Designing a minibinder for a phage transglycosylase SLT domain

The target is transglycosylase SLT domain 1 from an uncultured Caudovirales phage.

Target sequence: MPAHTEAATRGDCPQHHAILKRYGLPPKIFGPIAYRESRCSFTSISAIRKSTGRPDVGLLQIQGSWKTVTHRVCRLKPNENHIVALTRPDCQLRVAAYLYADGKGLGHWRATSGTHG

Starting binder sequence: SLEKLEDKIDNIVTRILQKFVKKGIDITGIKNGDDMLKLVLKNKGISSSINVEDFGIKEKDLEEFIKELLKLLQ

Backbone model:
């Protein structure tokens, strides 16, 4: 049985648990969120949302409207684009950890009950 | 305005990335506009499938738009 391929269908993205934990994102909480948000894919890019004018990007579907936060948290050079950067695991998870640690916590992912790409 | 220009740039970057992913092109090495331009040129079919008029840009101005995108992504 190919362990890596089957793990992606468990509904909690087990292949990403180690990296989630490394960034302070509890896998028991964020594994299921990642599955619902992106089907465990760091390169998932949603349709452009009318409410923000930006896609949601990556494993945890970080809103592309977080431009300033993403630049600061990921230490992006001025010529780097934050939507591109959010497809990278290191930047994705640094931004997710920042948002998780703010006053809203999991409120940034309450929309996992809503429709979105 | 500057805000509207930034929206257009982000939308075009988004559409290019979506088409790269759909075509199975590896995007994990893209850091800036030069990387993106190289991938667009290497994969010529992507530019023809992007409807640039949805972004307020005439197809004849596409090369100049890519130059502007490169400036913003540098």
């Amino acid at each position: 049985m190919p362990a890596h391929t089957e793990a992606a269908t468990r509904g909690d993205c087990p292949q990403h648990h180690a990296i989630l934990k490394r960034y302070g994102l509890p896998p028991k909480i964020f594994g299921p969120i990642a599955y619902r948000e992106s089907r465990c894919s760091f390169t998932s890019i949603s349709a452009i949302r009318k409410s923000t004018g930006r896609p949601d990007v990556g494993l945890l579907q970080i809103q592309g409207s977080w431009k300033t936060v993403t630049h600061r948290v990921c230490r992006l050079k001025p010529n780097e684009n934050h939507i591109v950067a959010l497809t990278r695991p290191d930047c994705q998870l640094r931004v997710a950890a920042y948002l998780y640690a703010d006053g809203k916590g999991l409120g940034h992912w309450r929309a996992t009950s809503g429709t979105h790409g | 305005s500057l805000e509207k220009l930034e929206d257009k740039i982000d939308n075009i970057v988004t559409r290019i990335l979506q088409k790269f992913v759909k075509k199975g092109i590896d995007i994990t090495g893209i850091k800036n506009g030069d990387d993106m331009l190289k991938l667009v040129l290497k994969n010529k079919g992507i530019s023809s499938s992007i409807n640039v008029e949805d972004f307020g840009i005439k197809e004849k101005d596409l090369e100049e738009f890519i130059k502007e995108l490169l400036k913003l992504l540098q």

Every structure and every effect on binding described here comes from computation, not from measurement.

1. What does T28S do to the starting design? Binder T28 lies in a loop and has no lasting contact with the target. Prediction: the mutation is expected to enhance affinity, and this design becomes the running best. S28 makes no lasting contact either, so the contacts leave the gain unexplained.

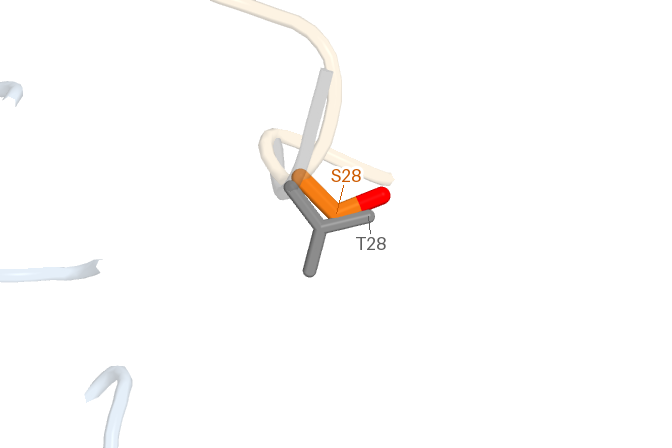
T28S, with no target residue near enough to draw; close-ups show the old side chain in gray, the new in orange and target residues in blue. In every panel, a dashed line is a polar contact in that particular model; only those that persist from model to model count as bonds in the text.

2. What happens when D10T and V13Q are made together in helix 1? Binder D10 forms a salt bridge with target R54, hydrogen-bonds to N81 and rests against R54 and I83, while binder V13 lies against N81. Prediction: a large loss, so the pair is dropped. The binder cannot be placed on the target with confidence. Removing a charge or crowding N81 could be responsible, but the two are not separated here.

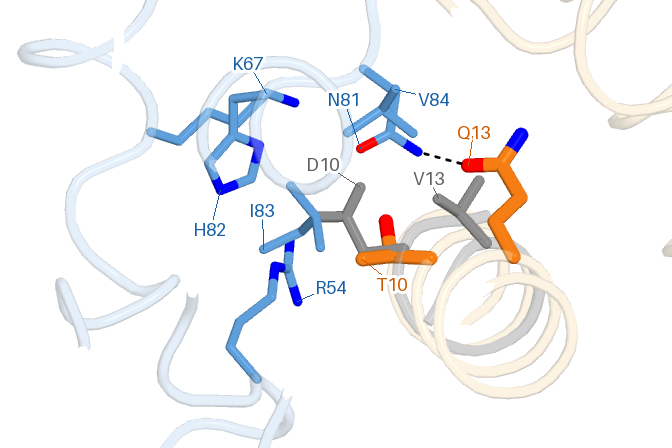
D10T and V13Q with target R54, K67, N81, H82, I83 and V84.

3. How do Q18M and V21I fare in helix 1? Binder Q18 sits against target I45 and hydrogen-bonds to the backbone of S46; binder V21 only grazes T43 and I45. Prediction: the design is predicted to bind far worse and is set aside. No reliable pose emerges. Methionine cannot donate glutamine's hydrogen bond, though the bulkier I21 may share the blame.

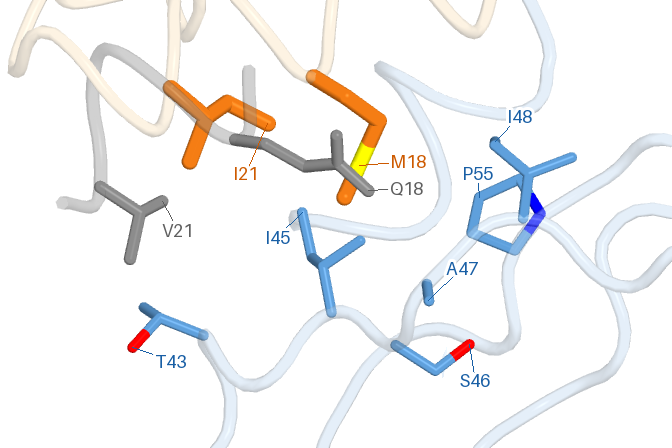
Q18M and V21I with target T43, I45, S46, A47, I48 and P55.

4. What does V21K do where binder V21 just brushes target T43 and I45? Prediction: it is expected to reduce affinity, and valine stays. K21 lies against target T43 and hydrogen-bonds to it, backbone included, but binder L17 loses touch with I83. The new polar contacts may not make up for disturbed hydrophobic packing.

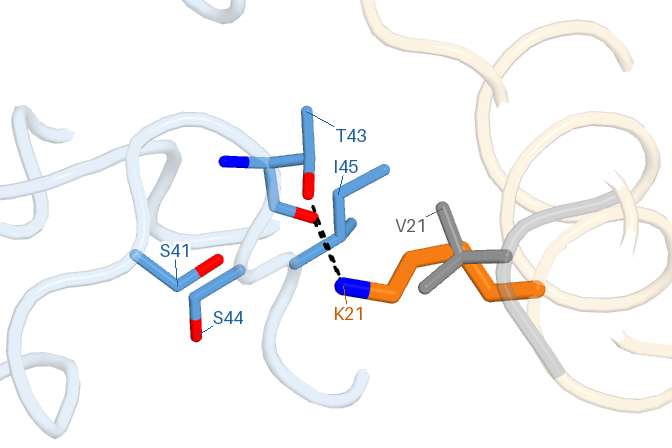
V21K with target S41, T43, S44 and I45.

5. What follows from Q18V, given that binder Q18 touches target I45 and bonds to the S46 backbone? Prediction: a large loss, so the running best stands. The modelled pose becomes uncertain. Valine is short and nonpolar, which suggests that this position needs the reach and the hydrogen-bond donor to engage the target's loop.

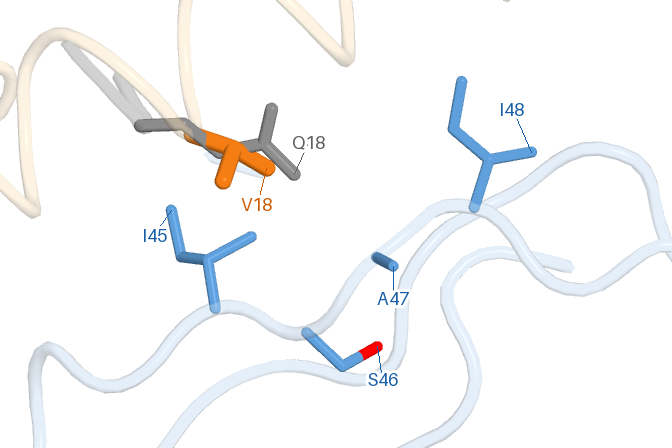
Q18V with target I45, S46, A47 and I48.

6. How does L73H fare in helix 3, where binder L73 skims target P78 and N79? Prediction: affinity is expected to stay about the same, and the mutation is not kept. H73 holds no lasting contact, while binder K31 picks up contact with target E80 and a backbone hydrogen bond with N81. Position 73 seems peripheral.

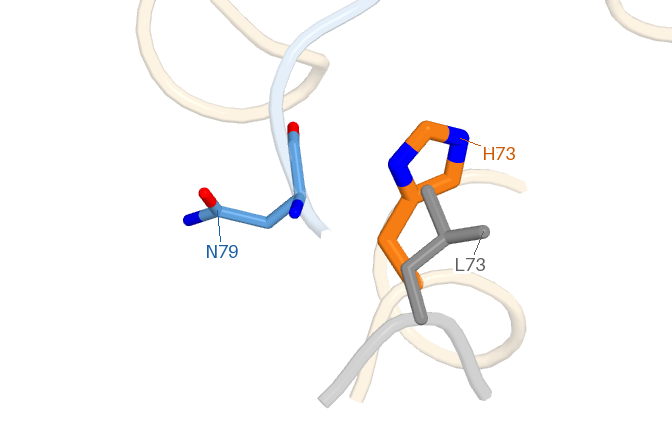
L73H with target N79.

7. What does V13L do where binder V13 rests against target N81? Prediction: the design is predicted to bind far worse and is discarded. No dependable pose is found. Both leucine and the earlier glutamine are longer than valine, so space here may be tight.

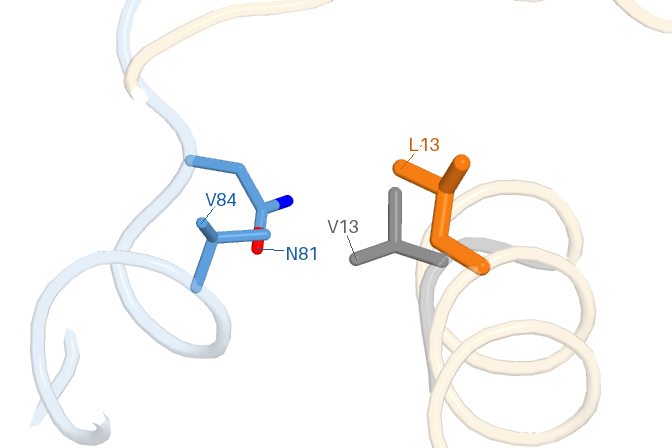
V13L with target N81 and V84.

8. What is the effect of E6Q in helix 1, where binder E6 forms a salt bridge with target K67? Prediction: a loss, so glutamate remains. Q6 still hydrogen-bonds to K67. Since the two side chains are nearly the same shape, the negative charge is probably what matters.

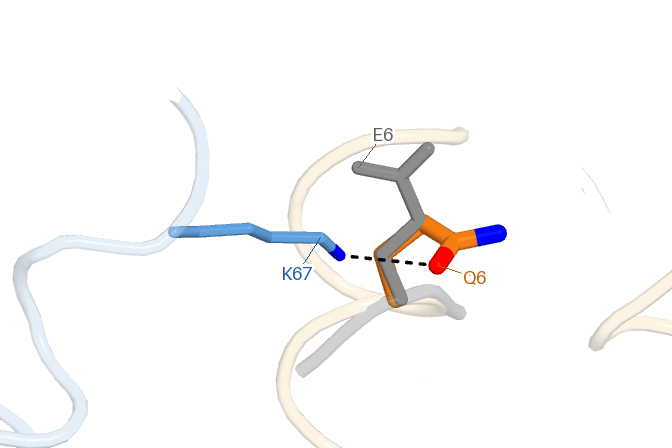
E6Q with target K67.

9. How does L17I fare in helix 1, where binder L17 nestles against target I45, I83 and V84? Prediction: it is expected to reduce affinity and is not adopted. I17 keeps I45 and V84 but misses I83, and binder D10 loses I83 too. Isoleucine branches closer to the backbone than leucine and apparently fits this hydrophobic patch less well.

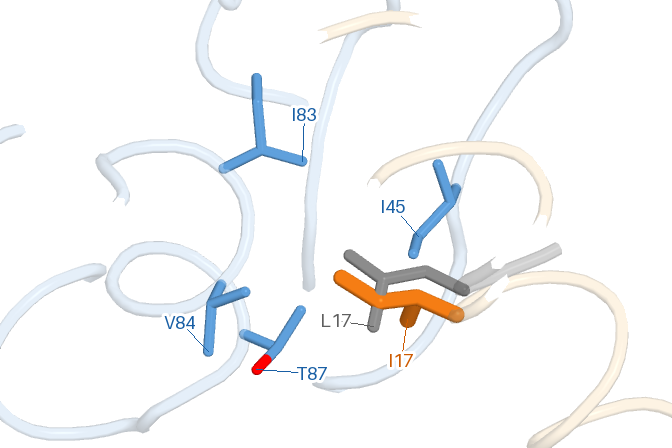
L17I with target I45, I83, V84 and T87.

10. What do N11Q and D34N do together? Binder N11, in helix 1, touches target I48, and binder D34, in helix 2, has no persistent contact. Prediction: a gain, and both mutations enter the running best. Q11 still touches I48, N34 has no persistent contact, and the backbone of binder I30 gains a hydrogen bond to target R88. A small shift in seating may help, but neither mutation can be credited alone.

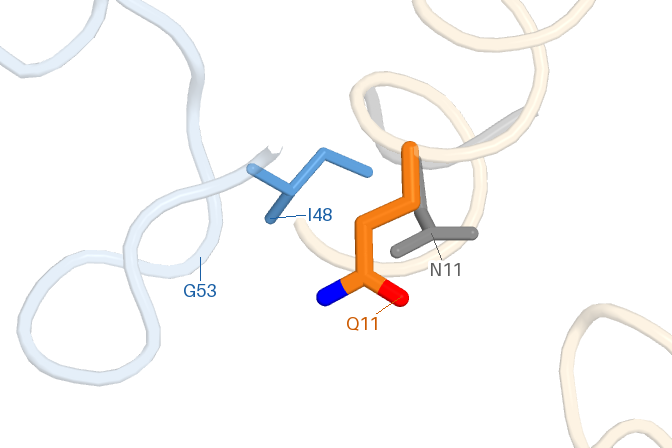
N11Q with target I48 and G53.

11. What does L17I do in this updated design, where binder L17 still meets target I45, I83 and V84? Prediction: the variant is predicted to bind worse, so leucine stays. I17 again misses I83, and the bond from binder I30 to target R88 disappears. The repeat supports the idea that shape matters here as well as hydrophobicity.

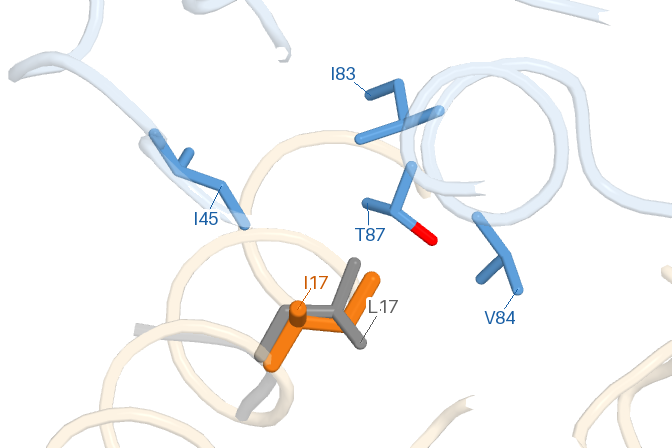
L17I with target I45, I83, V84 and T87.

12. How do Q18R, G33I and D35K fare as a set? Binder Q18 touches target I45 and bonds to the S46 backbone. In helix 2, binder G33 grazes N79 and D35 has no lasting contact. Prediction: the set is expected to enhance affinity, and all three are carried forward. R18 hydrogen-bonds to the backbone of target I45 and S46 and lies along both and A47. I33 meets N81 and V84, while K35 has no lasting contact. Binder Q11 gains a bond to the target G53 backbone and N34 touches and bonds to N81, although D10 loses I83. Arginine's multiple donors and isoleucine's added surface are plausible contributors, but their shares are unknown.

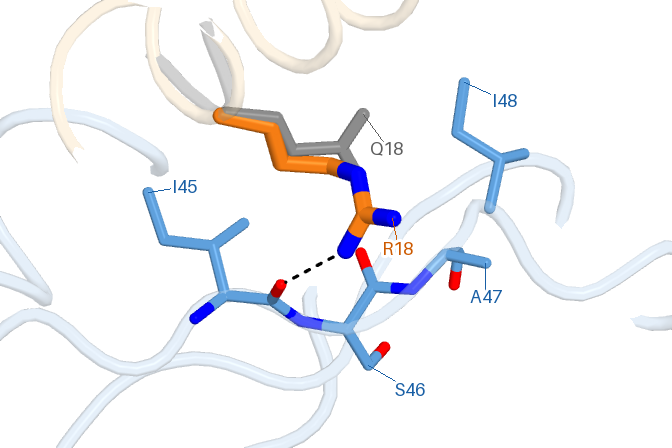
Q18R with target I45, S46, A47 and I48.

13. What does Q11L do, now that binder Q11 touches target I48 and bonds to the G53 backbone? Prediction: a loss, and glutamine is retained. L11 keeps I48 and binder D10 regains I83, but the G53 bond is gone. A purely nonpolar side chain may suit this spot beside the target's backbone less well.

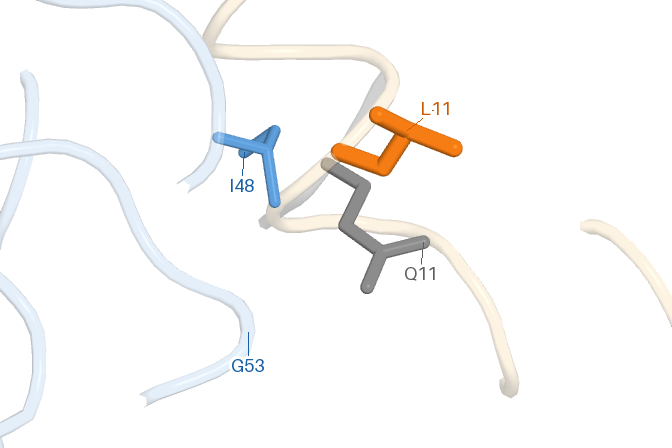
Q11L with target I48 and G53.

14. What comes of E6D with Q11E? Binder E6 pairs with target K67, and binder Q11 meets I48 and the G53 backbone. Prediction: the design is predicted to bind worse, and neither mutation is kept. D6 has no stable contact, probably because it is too short to reach K67. E11 touches I48 but, lacking a donor, makes no bond to G53. Either change could account for the loss.

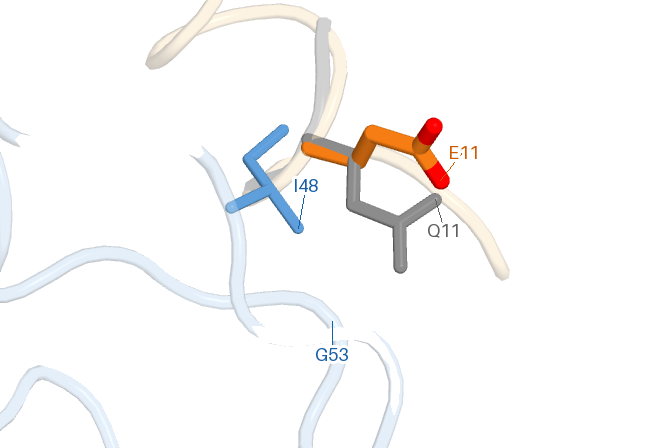
Q11E with target I48 and G53.

15. What is the effect of F65L in helix 3, where binder F65 has no lasting target contact? Prediction: a gain, making this the running best. L65 has no lasting contact either, but binder D10 recovers its contact with target I83. The effect is presumably indirect, perhaps through how the binder's helices settle together.

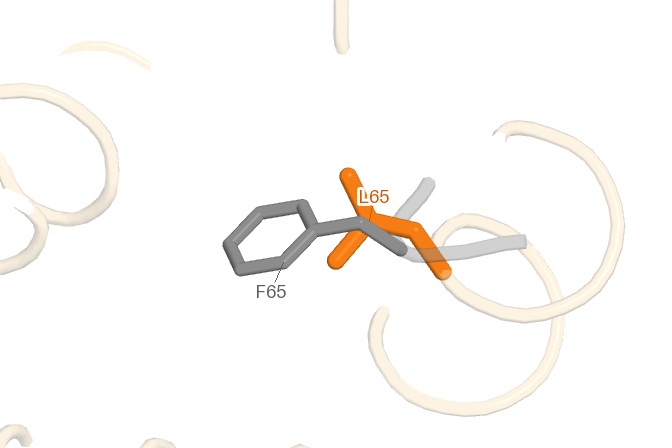
F65L, with no target residue near enough to draw.

16. How do I9L, D10T and R18K fare in helix 1? Binder I9 brushes target N81. Binder D10 now forms salt bridges with both R54 and K67, bonds to N81 and touches R54 and I83. Binder R18 lies along I45, S46 and A47, bonding to the backbone of the first two. Prediction: the set is expected to reduce affinity greatly and is dropped. L9 has no lasting contact, and T10 keeps its packing but none of its polar links. K18 keeps the backbone bonds but rests only on I45. Binder Q11 also loses its G53 bond, and R15 loses target I48. D10T features in both this large loss and trial 2, which makes it a suspect, though it is never tested alone.

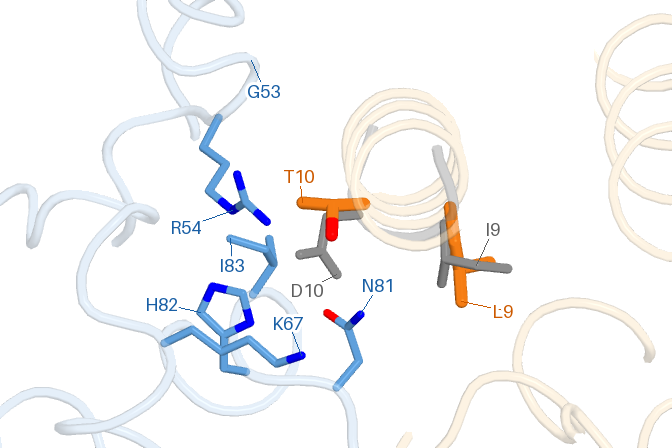
D10T and I9L with target G53, R54, K67, N81, H82 and I83.

17. What happens with E6K and N34Q? Binder E6 forms its salt bridge with target K67, and binder N34 touches and hydrogen-bonds to N81. Prediction: a large loss, leaving the running best unchanged. K6 makes no stable contact, Q34 merely grazes target N79, and binder N32 picks up E80. Placing a positive charge near K67 and giving up the N81 bond may both be costly.

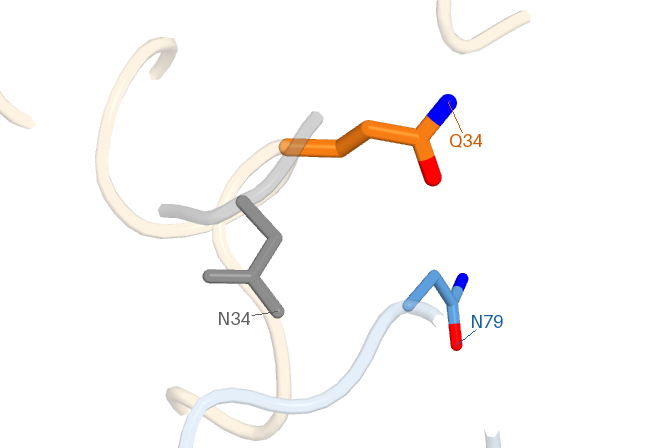
N34Q with target N79, the old binder overlaid on the new pose.

18. What do D7M, Q11H and K35R do together? Binder D7, in helix 1, forms a salt bridge with target R54, binder Q11 meets I48 and the G53 backbone, and binder K35 skims N79. Prediction: the design is predicted to bind about as well, and the set is not kept. M7 lies against target G53 and R54, H11 keeps I48 without the G53 bond, and R35 still skims N79. Binder R15 loses I48. Methionine's packing may offset the lost interactions, so neither the D7 salt bridge nor the G53 bond looks indispensable.

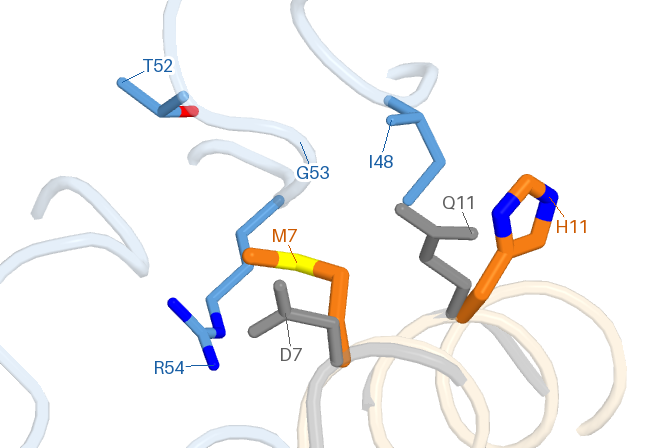
Q11H and D7M with target I48, T52, G53 and R54.

The best design overall comes from trial 15 and carries N11Q, Q18R, T28S, G33I, D34N, D35K and F65L. It shows a large predicted gain over the start, and its interface is modelled with confidence.

Final binder sequence: SLEKLEDKIDQIVTRILRKFVKKGIDISGIKNINKMLKLVLKNKGISSSINVEDFGIKEKDLEELIKELLKLLQ

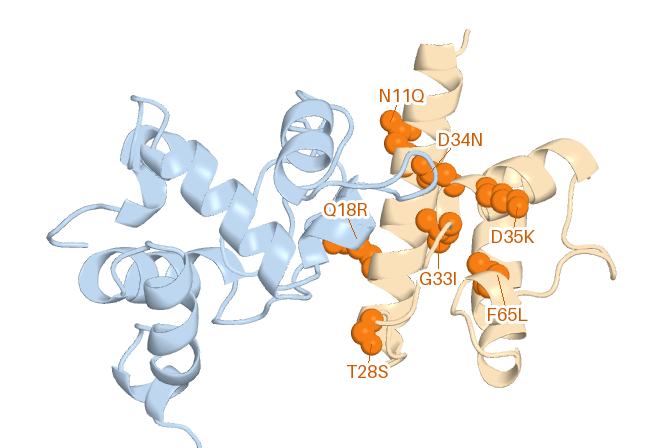
The final complex, with the target in pale blue, the binder in pale orange and side chains that differ from the start as orange spheres.

The predictions favor a binder whose helix 1 carries most of the interface. At one end, they favor acidic side chains facing the target's basic ones: glutamate at 6 for K67, and aspartate at 10 for R54 and K67. Binder D7 also pairs with R54 but seems more replaceable. In the middle, they favor a compact valine at 13 against target N81 and I83, and leucine at 17 on I45, I83 and V84. The target loop around I45 to G53 appears to suit long hydrogen-bond donors, glutamine at 11 and arginine at 18, with binder T14 and R15 resting on I48.

Beyond helix 1, binder I27 covers target T43 and T87, I30 covers V84, and I33 and N34 meet N81. Serine at 28 and leucine at 65 are favored despite having no lasting target contact. The predictions argue against neutralizing, shortening or reversing the charged side chain at 6, removing the charge at 10 or enlarging 13, though several of these changes appear only in combinations. They also disfavor isoleucine at 17, lysine at 21, and nonpolar replacements at 11 or 18.